A Nanobody Against a Bacterial SCP2 Domain

The surface that the nanobody covered on this bacterial SCP2 domain-containing protein was largely helical: a strip of alanines bordered by acidic side chains, with residues from both ends of the chain alongside. No assay lay behind the effects described here, since both the structures and the outcomes were computed.

Target sequence: MRFLTAEWVDALDAALDAAHDVAEATRGIELVVQQEIHFAPEGDSAFHMSFQRGRVSARHGRHAEPDICFSQDYDTAVAIATGRLSAQTAFLQHRLRVQGDVVRLLEYQGALARVADVFAQLRENTEY

Starting nanobody: EVQLVESGGGLVQAGGSLRLSCVASGITISSNTIAWYRQPPGNERDWVATIVRSVTLYADSVKGRFTVSRDNAKNTLYLQMNSLEPEDTATYYCWDKENDIWGQGTLVTVSS

Folding the sequences together gives this model.
Amino acid sequence: MRFLTAEWVDALDAALDAAHDVAEATRGIELVVQQEIHFAPEGDSAFHMSFQRGRVSARHGRHAEPDICFSQDYDTAVAIATGRLSAQTAFLQHRLRVQGDVVRLLEYQGALARVADVFAQLRENTEY
Amino acid sequence: EVQLVESGGGLVQAGGSLRLSCVASGITISSNTIAWYRQPPGNERDWVATIVRSVTLYADSVKGRFTVSRDNAKNTLYLQMNSLEPEDTATYYCWDKENDIWGQGTLVTVSS
Repeated sequence: MRFLTAEWVDALDAALDAAHDVAEATRGIELVVQQEIHFAPEGDSAFHMSFQRGRVSARHGRHAEPDICFSQDYDTAVAIATGRLSAQTAFLQHRLRVQGDVVRLLEYQGALARVADVFAQLRENTEY
Repeated sequence: EVQLVESGGGLVQAGGSLRLSCVASGITISSNTIAWYRQPPGNERDWVATIVRSVTLYADSVKGRFTVSRDNAKNTLYLQMNSLEPEDTATYYCWDKENDIWGQGTLVTVSS
């Protein structure tokens, strides 16, 4: 499956359902995170993740009222998803724009690491 | 009305193989995200495998031993279980994510 397509987002959503460690790590979190990716092979792409006190879902497209929005180009998204670049380094290098409640994002760093493990799980089935 | 019916469970010796079936009605199995879960005796339900569109995902404990496939003409999902171990003993369920519907389950017992 190709990275950031509807198929890939559906696979991510399914993998999040199966991840017990994500459910436990995110039990105290209520948050909507929007992802905007530019210059993907099939054009601009968007998806959002919803954290509902231990239930984490992913949907293709745009949420009406996200709490946090990440904006980045495709190459940056690939580098982060494959572990070659941290989101923190990407932000400091101005490759990742973050809008919204950055304080809550920083508070949730440990839980978000468990979500990154799900991206790594999908890597062997993903074309970048 | 959506319905999922599992079958193919039974008693098997360690190292053996079984193929489970999940027959769906009221949905087109190729259109939905369908998963296999298992519940060991006295334990919580554990995820086993999921098929989503053309992608199959497996729990680490079953990778290389279990294979999911489907037959769209029969509207059936299969779980081929090889190299079975006593810890694979469980009731196996299929689950349709879109409708949040579970089958009744099929018992697999693996003896040492």

Residues are numbered sequentially along each chain, not by an antibody scheme. The binder's CDR2 supplied most of the starting contacts. Its Val52 lay against target Asp10, Ala11 and Ala14, and its Leu57 against Ala15 and Leu122, while Arg53, Ser54 and Val55 covered neighbouring positions. In the binder's framework, Trp47 rested on target Ala18 and Lys63 paired with Glu124. From CDR3, Lys97 formed salt bridges to target Asp13 and Asp17. Each mutant was built on, and compared with, the best design so far, called the template.

Owing to S54T/L57I, the predicted complex weakened sharply. Binder Ser54 had hydrogen-bonded to target Glu7, and Leu57 had rested on Ala15 and Leu122, but the mutant could not be placed reliably. Both edits added branching near the backbone, which may have crowded the loop.

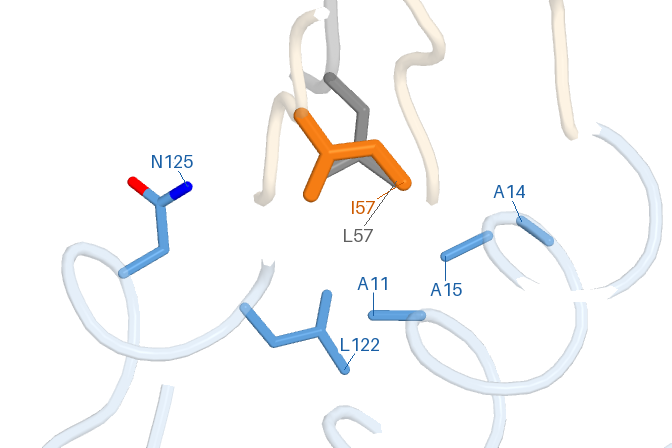
L57I near target Ala15 and Leu122, with the old side chain in gray, the new in orange and target residues in blue. These views use one predicted model apiece and draw its polar contacts as dashes; a bond that most other predictions lack is treated as absent in the text.

With S54A/L57W, the modelled binder held the target far less firmly and had no dependable pose. Alanine removed the hydroxyl that bonded to target Glu7, and tryptophan was much bulkier than the leucine beside Ala15 and Leu122. Their effects could not be separated.

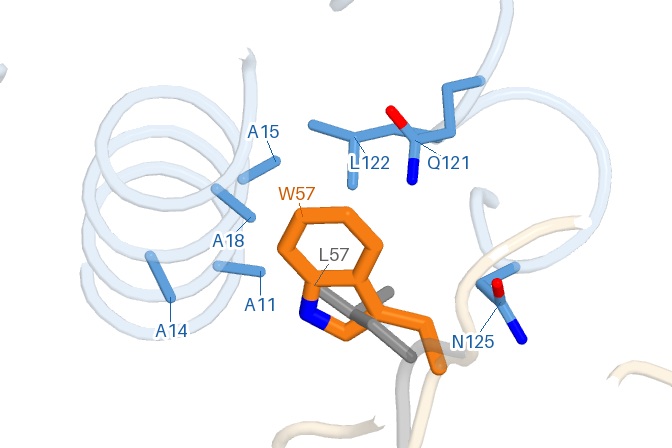
L57W, overlaid on the template's pose, near target Ala15 and Leu122.

T33V/R53N probably impaired binding severely. Binder Thr33, in CDR1, had only grazed target Ala14, whereas Arg53 had lain against Glu7 and formed a salt bridge with Asp10. No clear pose emerged, perhaps because the short, neutral asparagine covered that acidic edge poorly, although the valine could also have contributed.

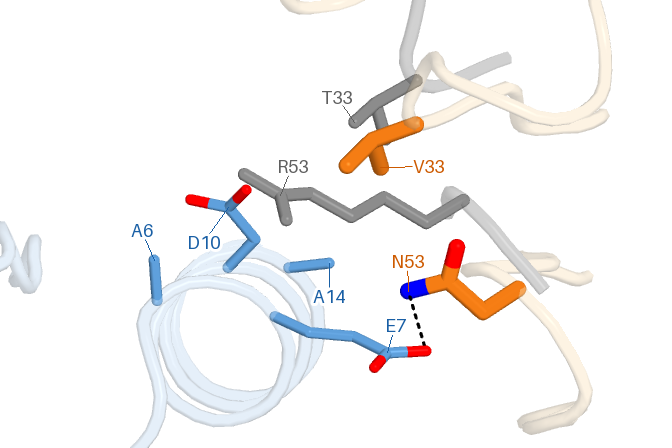
T33V/R53N with target Glu7, Asp10 and Ala14.

For L57F/Y58F, the model expected binding to fall steeply, and the binder's position became uncertain. Its Tyr58 had scarcely reached target Gln121, so a rigid ring in place of the well-packed Leu57 seemed the likelier cause.

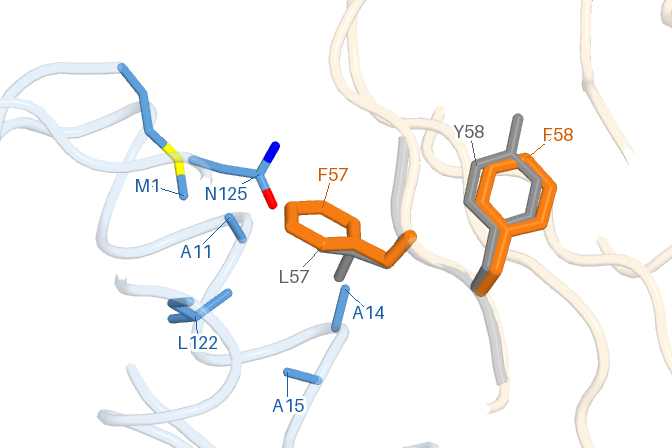
L57F/Y58F, overlaid on the template's pose, near target Ala15 and Leu122.

Owing to W95H, the predicted complex strengthened, and this mutant became the template. Binder Trp95, in CDR3, had brushed target Asp17, while His95 made no lasting contact. Lys97 also lost its salt bridge to Asp17, so the contacts did not explain the gain.

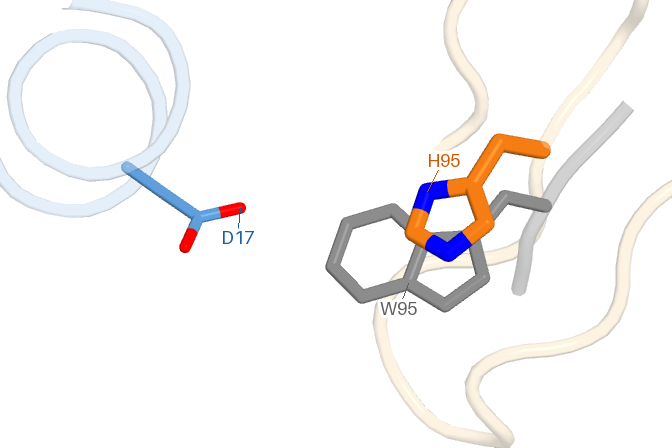
W95H beside target Asp17.

With S54N/K97R, the modelled binder held the target much less firmly and found no settled position. In the template, Ser54 bonded to target Glu7, and Lys97 paired with Asp13 while lying against Asp17. Both edits preserved polarity or charge, which suggested that shape mattered at one site or both.

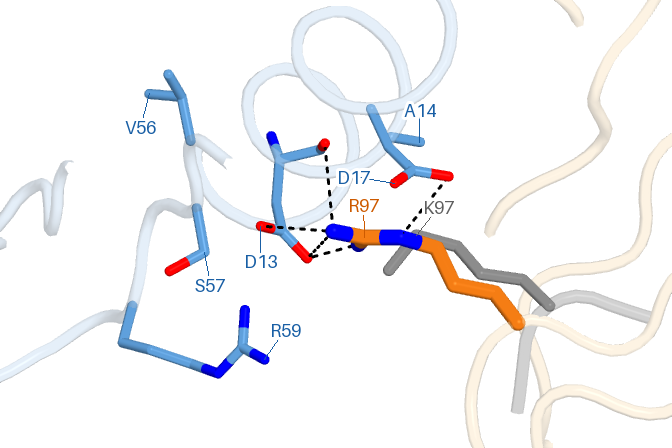
K97R near target Asp13, Ala14 and Asp17.

S54H/K97W probably weakened binding greatly, again leaving no reliable pose. A ring replaced the small serine beside target Glu7, and tryptophan removed the positive charge that had paired with Asp13. Either could have been responsible.

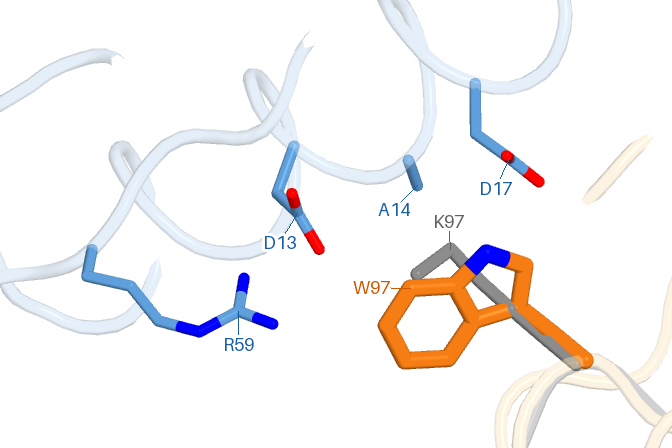
K97W, overlaid on the template's pose, near target Asp13 and Asp17.

For R53H/Y58W, the model expected binding to rise, and both edits were carried forward. Binder His53 exchanged arginine's salt bridge to target Asp10 for a hydrogen bond and lay against both Glu7 and Asp10. Trp58, like the tyrosine, only skimmed Gln121. The contacts pointed toward the histidine, whose ring can pack and bond at once, but neither edit was tested alone.

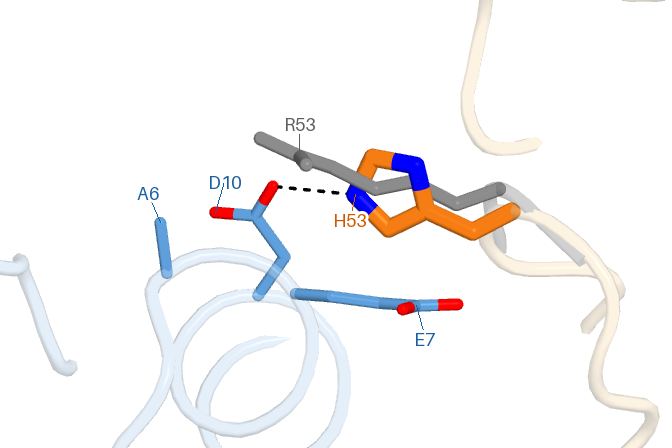
R53H beside target Glu7 and Asp10.

Owing to V52M, the predicted complex weakened drastically. Binder Val52 had sat against target Asp10, Ala11 and Ala14, but Met52 touched Pro66, Ile68 and Cys69 in a different pose. Alanines offer a shallow surface, and the longer side chain probably could not fit between it and the binder.

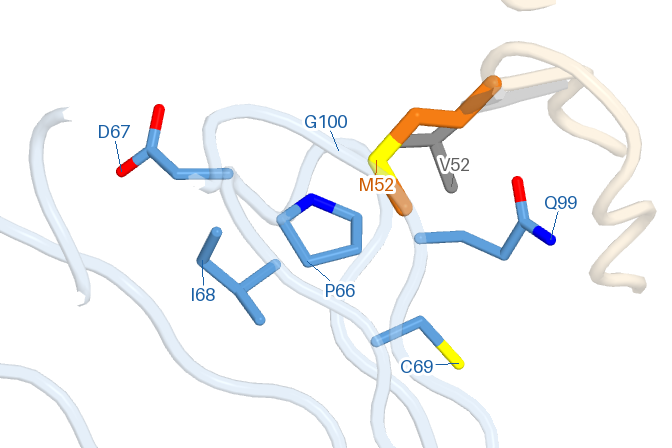
V52M, with the earlier binder overlaid on the new pose, near target Pro66, Ile68 and Cys69.

With V55P, the modelled binder held the target far less firmly and could not be positioned with confidence. Its Val55 had rested on target Met1 and Asn125. Proline restricts the backbone and lacks an amide hydrogen, so it may have distorted CDR2.

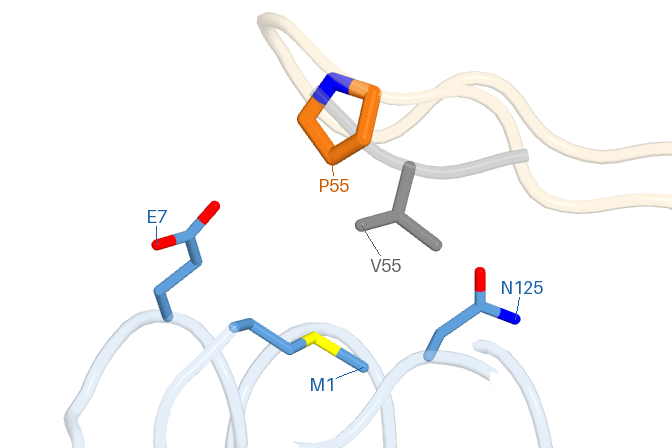
V55P, overlaid on the template's pose, near target Met1, Glu7 and Asn125.

L57F on its own probably damaged binding badly. Leucine's fit against target Ala15 and Leu122 gave way to an uncertain pose. Being sufficient here, this edit could also have accounted for the L57F/Y58F result. Hydrophobicity alone was evidently not enough at this position.

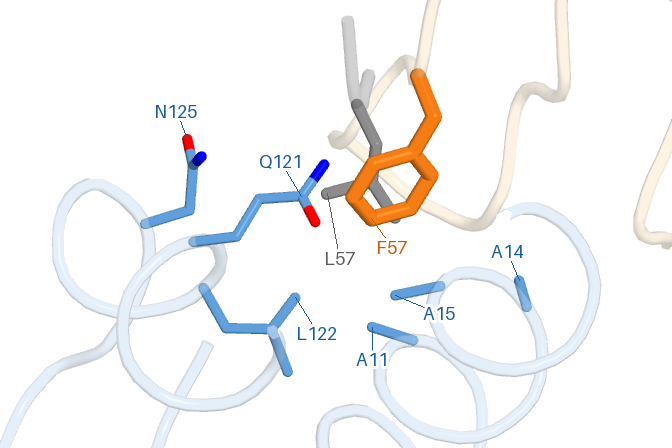
L57F near target Ala15, Gln121 and Leu122.

For T50W/W58Y, the model expected a large fall in binding and offered no dependable pose. Binder Thr50 had made only glancing contact with target Ala14, as had Trp58 with Gln121. Earlier templates had accommodated Tyr58, so suspicion fell on Trp50, which may have been too large for the space above the helix.

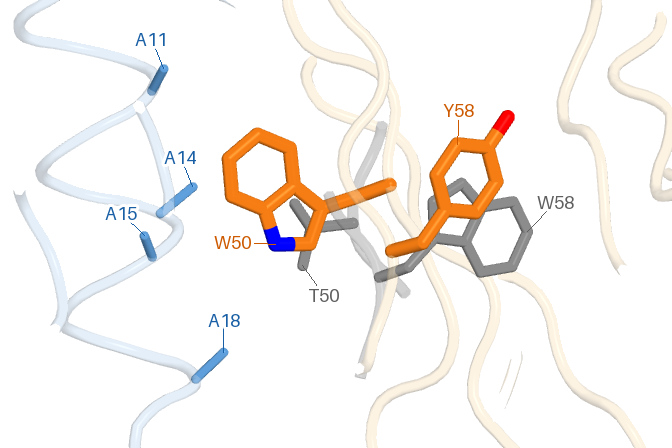
T50W/W58Y near target Ala14, Ala15 and Ala18.

Owing to V52A/L57F, the predicted complex weakened greatly, with no clear pose. Alanine offered less surface than binder Val52 had laid against target Asp10, Ala11 and Ala14. Because L57F had been disruptive alone, the result showed only that shrinking position 52 did not rescue it.

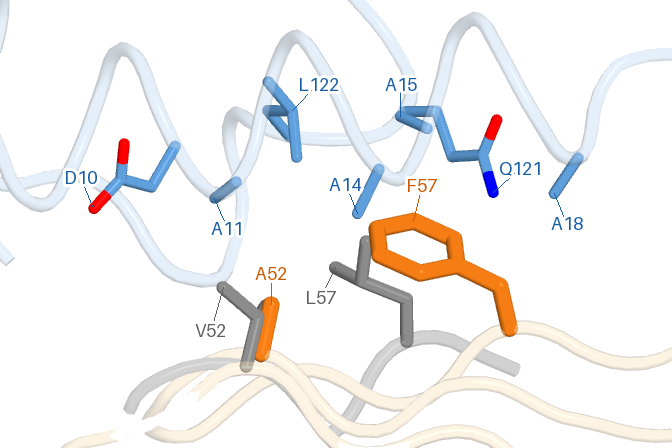
V52A/L57F near target Ala11, Ala14, Ala15 and Leu122.

With V52L/K97L, the modelled binder held the target much less firmly and lost its defined position. In this template, Lys97 bridged both target Asp13 and Asp17 and touched Ala14. Leucine could form neither salt bridge, while at position 52 it extended beyond valine, recalling V52M. Both edits were plausible causes.

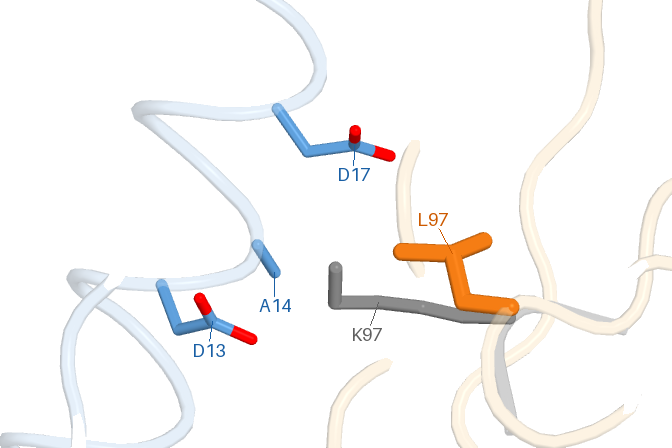
K97L, overlaid on the template's pose, near target Asp13, Ala14 and Asp17.

S54G probably made little difference to binding, and the template kept its serine. Binder Gly54 gave up the hydrogen bond to target Glu7 and made no persistent contact. That bond therefore appeared dispensable, which suggested that the earlier mutants at position 54 had suffered from their partner edits or from poor fit.

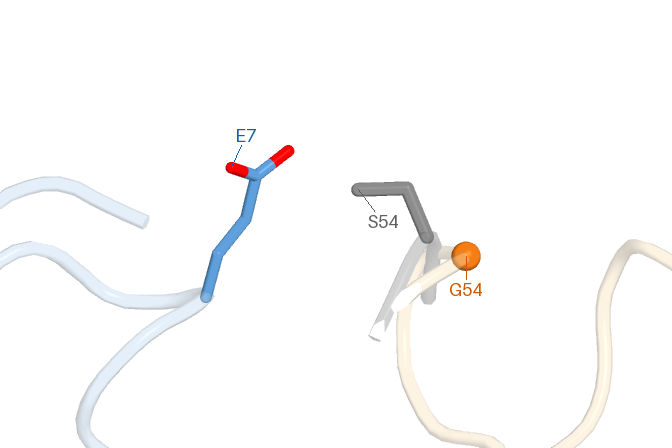
S54G beside target Glu7.

For T50L/V55H, the model expected binding to rise, and the pair entered the template. Where binder Thr50 had just reached target Ala14, Leu50 settled against Ala15 and Ala18. His55 kept valine's contact with Met1, left Asn125, and both touched and hydrogen-bonded to Glu7. Binder Leu57 meanwhile traded Ala15 for Asn125. Fuller cover of the alanines and the new polar contact may both have helped.

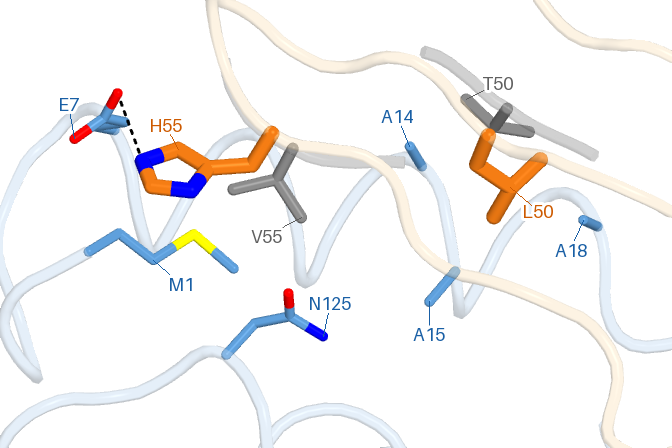
T50L/V55H near target Met1, Glu7, Ala15 and Ala18.

Owing to V52N, the predicted complex weakened sharply, and no reliable pose remained. Binder Val52 had been lying against target Asp10 and Ala11. Asparagine is close to valine in size, but its amide probably suited this snug, partly nonpolar site poorly.

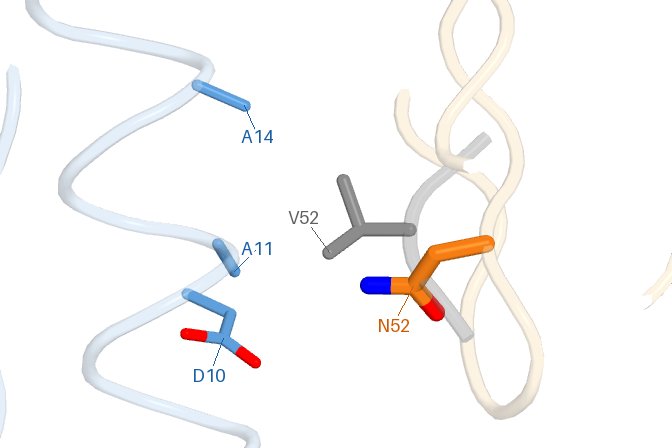
V52N, overlaid on the template's pose, near target Asp10, Ala11 and Ala14.

With S54T/H55I, the modelled binder held the target less firmly, and the template was retained. Binder Thr54 hydrogen-bonded to target Glu7, which Ser54 had by now only brushed. Ile55 lay against Met1 and Asn125, as valine once had, and lost histidine's packing and bond to Glu7. The threonine apparently did not make up for that loss. Since a pose survived with Thr54 here, L57I became the likelier culprit in S54T/L57I.

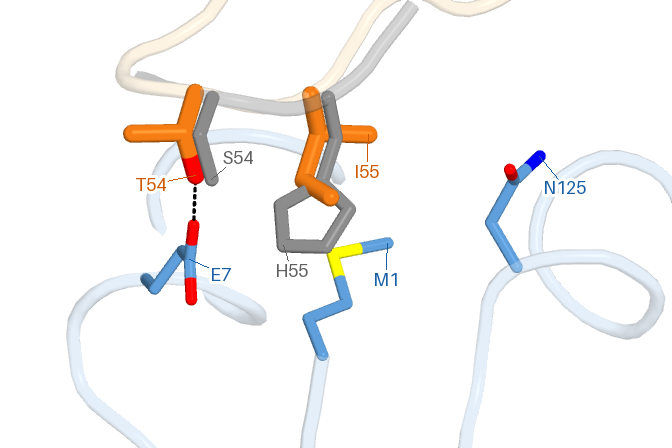
S54T/H55I near target Met1, Glu7 and Asn125.

The best design overall thus carried W95H, R53H/Y58W and T50L/V55H. Its predicted binding was far better than that of the starting nanobody, and its interface was modelled with confidence.

Final nanobody: EVQLVESGGGLVQAGGSLRLSCVASGITISSNTIAWYRQPPGNERDWVALIVHSHTLWADSVKGRFTVSRDNAKNTLYLQMNSLEPEDTATYYCHDKENDIWGQGTLVTVSS

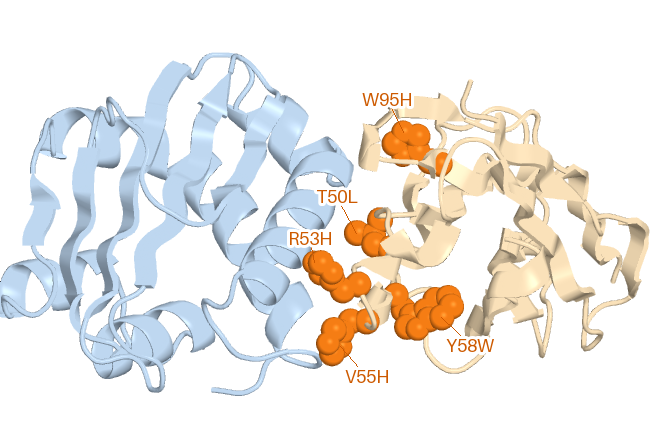
The final complex, with the target in pale blue, the binder in pale orange and the side chains that differ from the start as orange spheres.

On this target, the predictions favored closely fitting aliphatic side chains over the alanine strip and its flank: binder Val52 on target Asp10 and Ala11, Leu50 on Ala15 and Ala18, and Leu57 on Leu122 and Asn125. Along the acidic edge they favored side chains that both packed and made polar contacts, namely binder His53 at Glu7 and Asp10, His55 at Met1 and Glu7, and Lys97 at Asp13 and Asp17. Binder position 54 did about as well with glycine as with serine, and His95 was preferred to tryptophan for reasons that remained unclear. The framework completed the modelled interface, with Trp47 on target Ala18, Lys63 paired with Glu124, and a backbone hydrogen bond between Arg45 and target His20.

The predictions argued most directly against methionine or asparagine at binder position 52, proline at 55 and phenylalanine at 57. Other replacements of Leu57, tryptophan at 50 and replacements of Lys97 were also disfavored, though these were tested only alongside a second edit.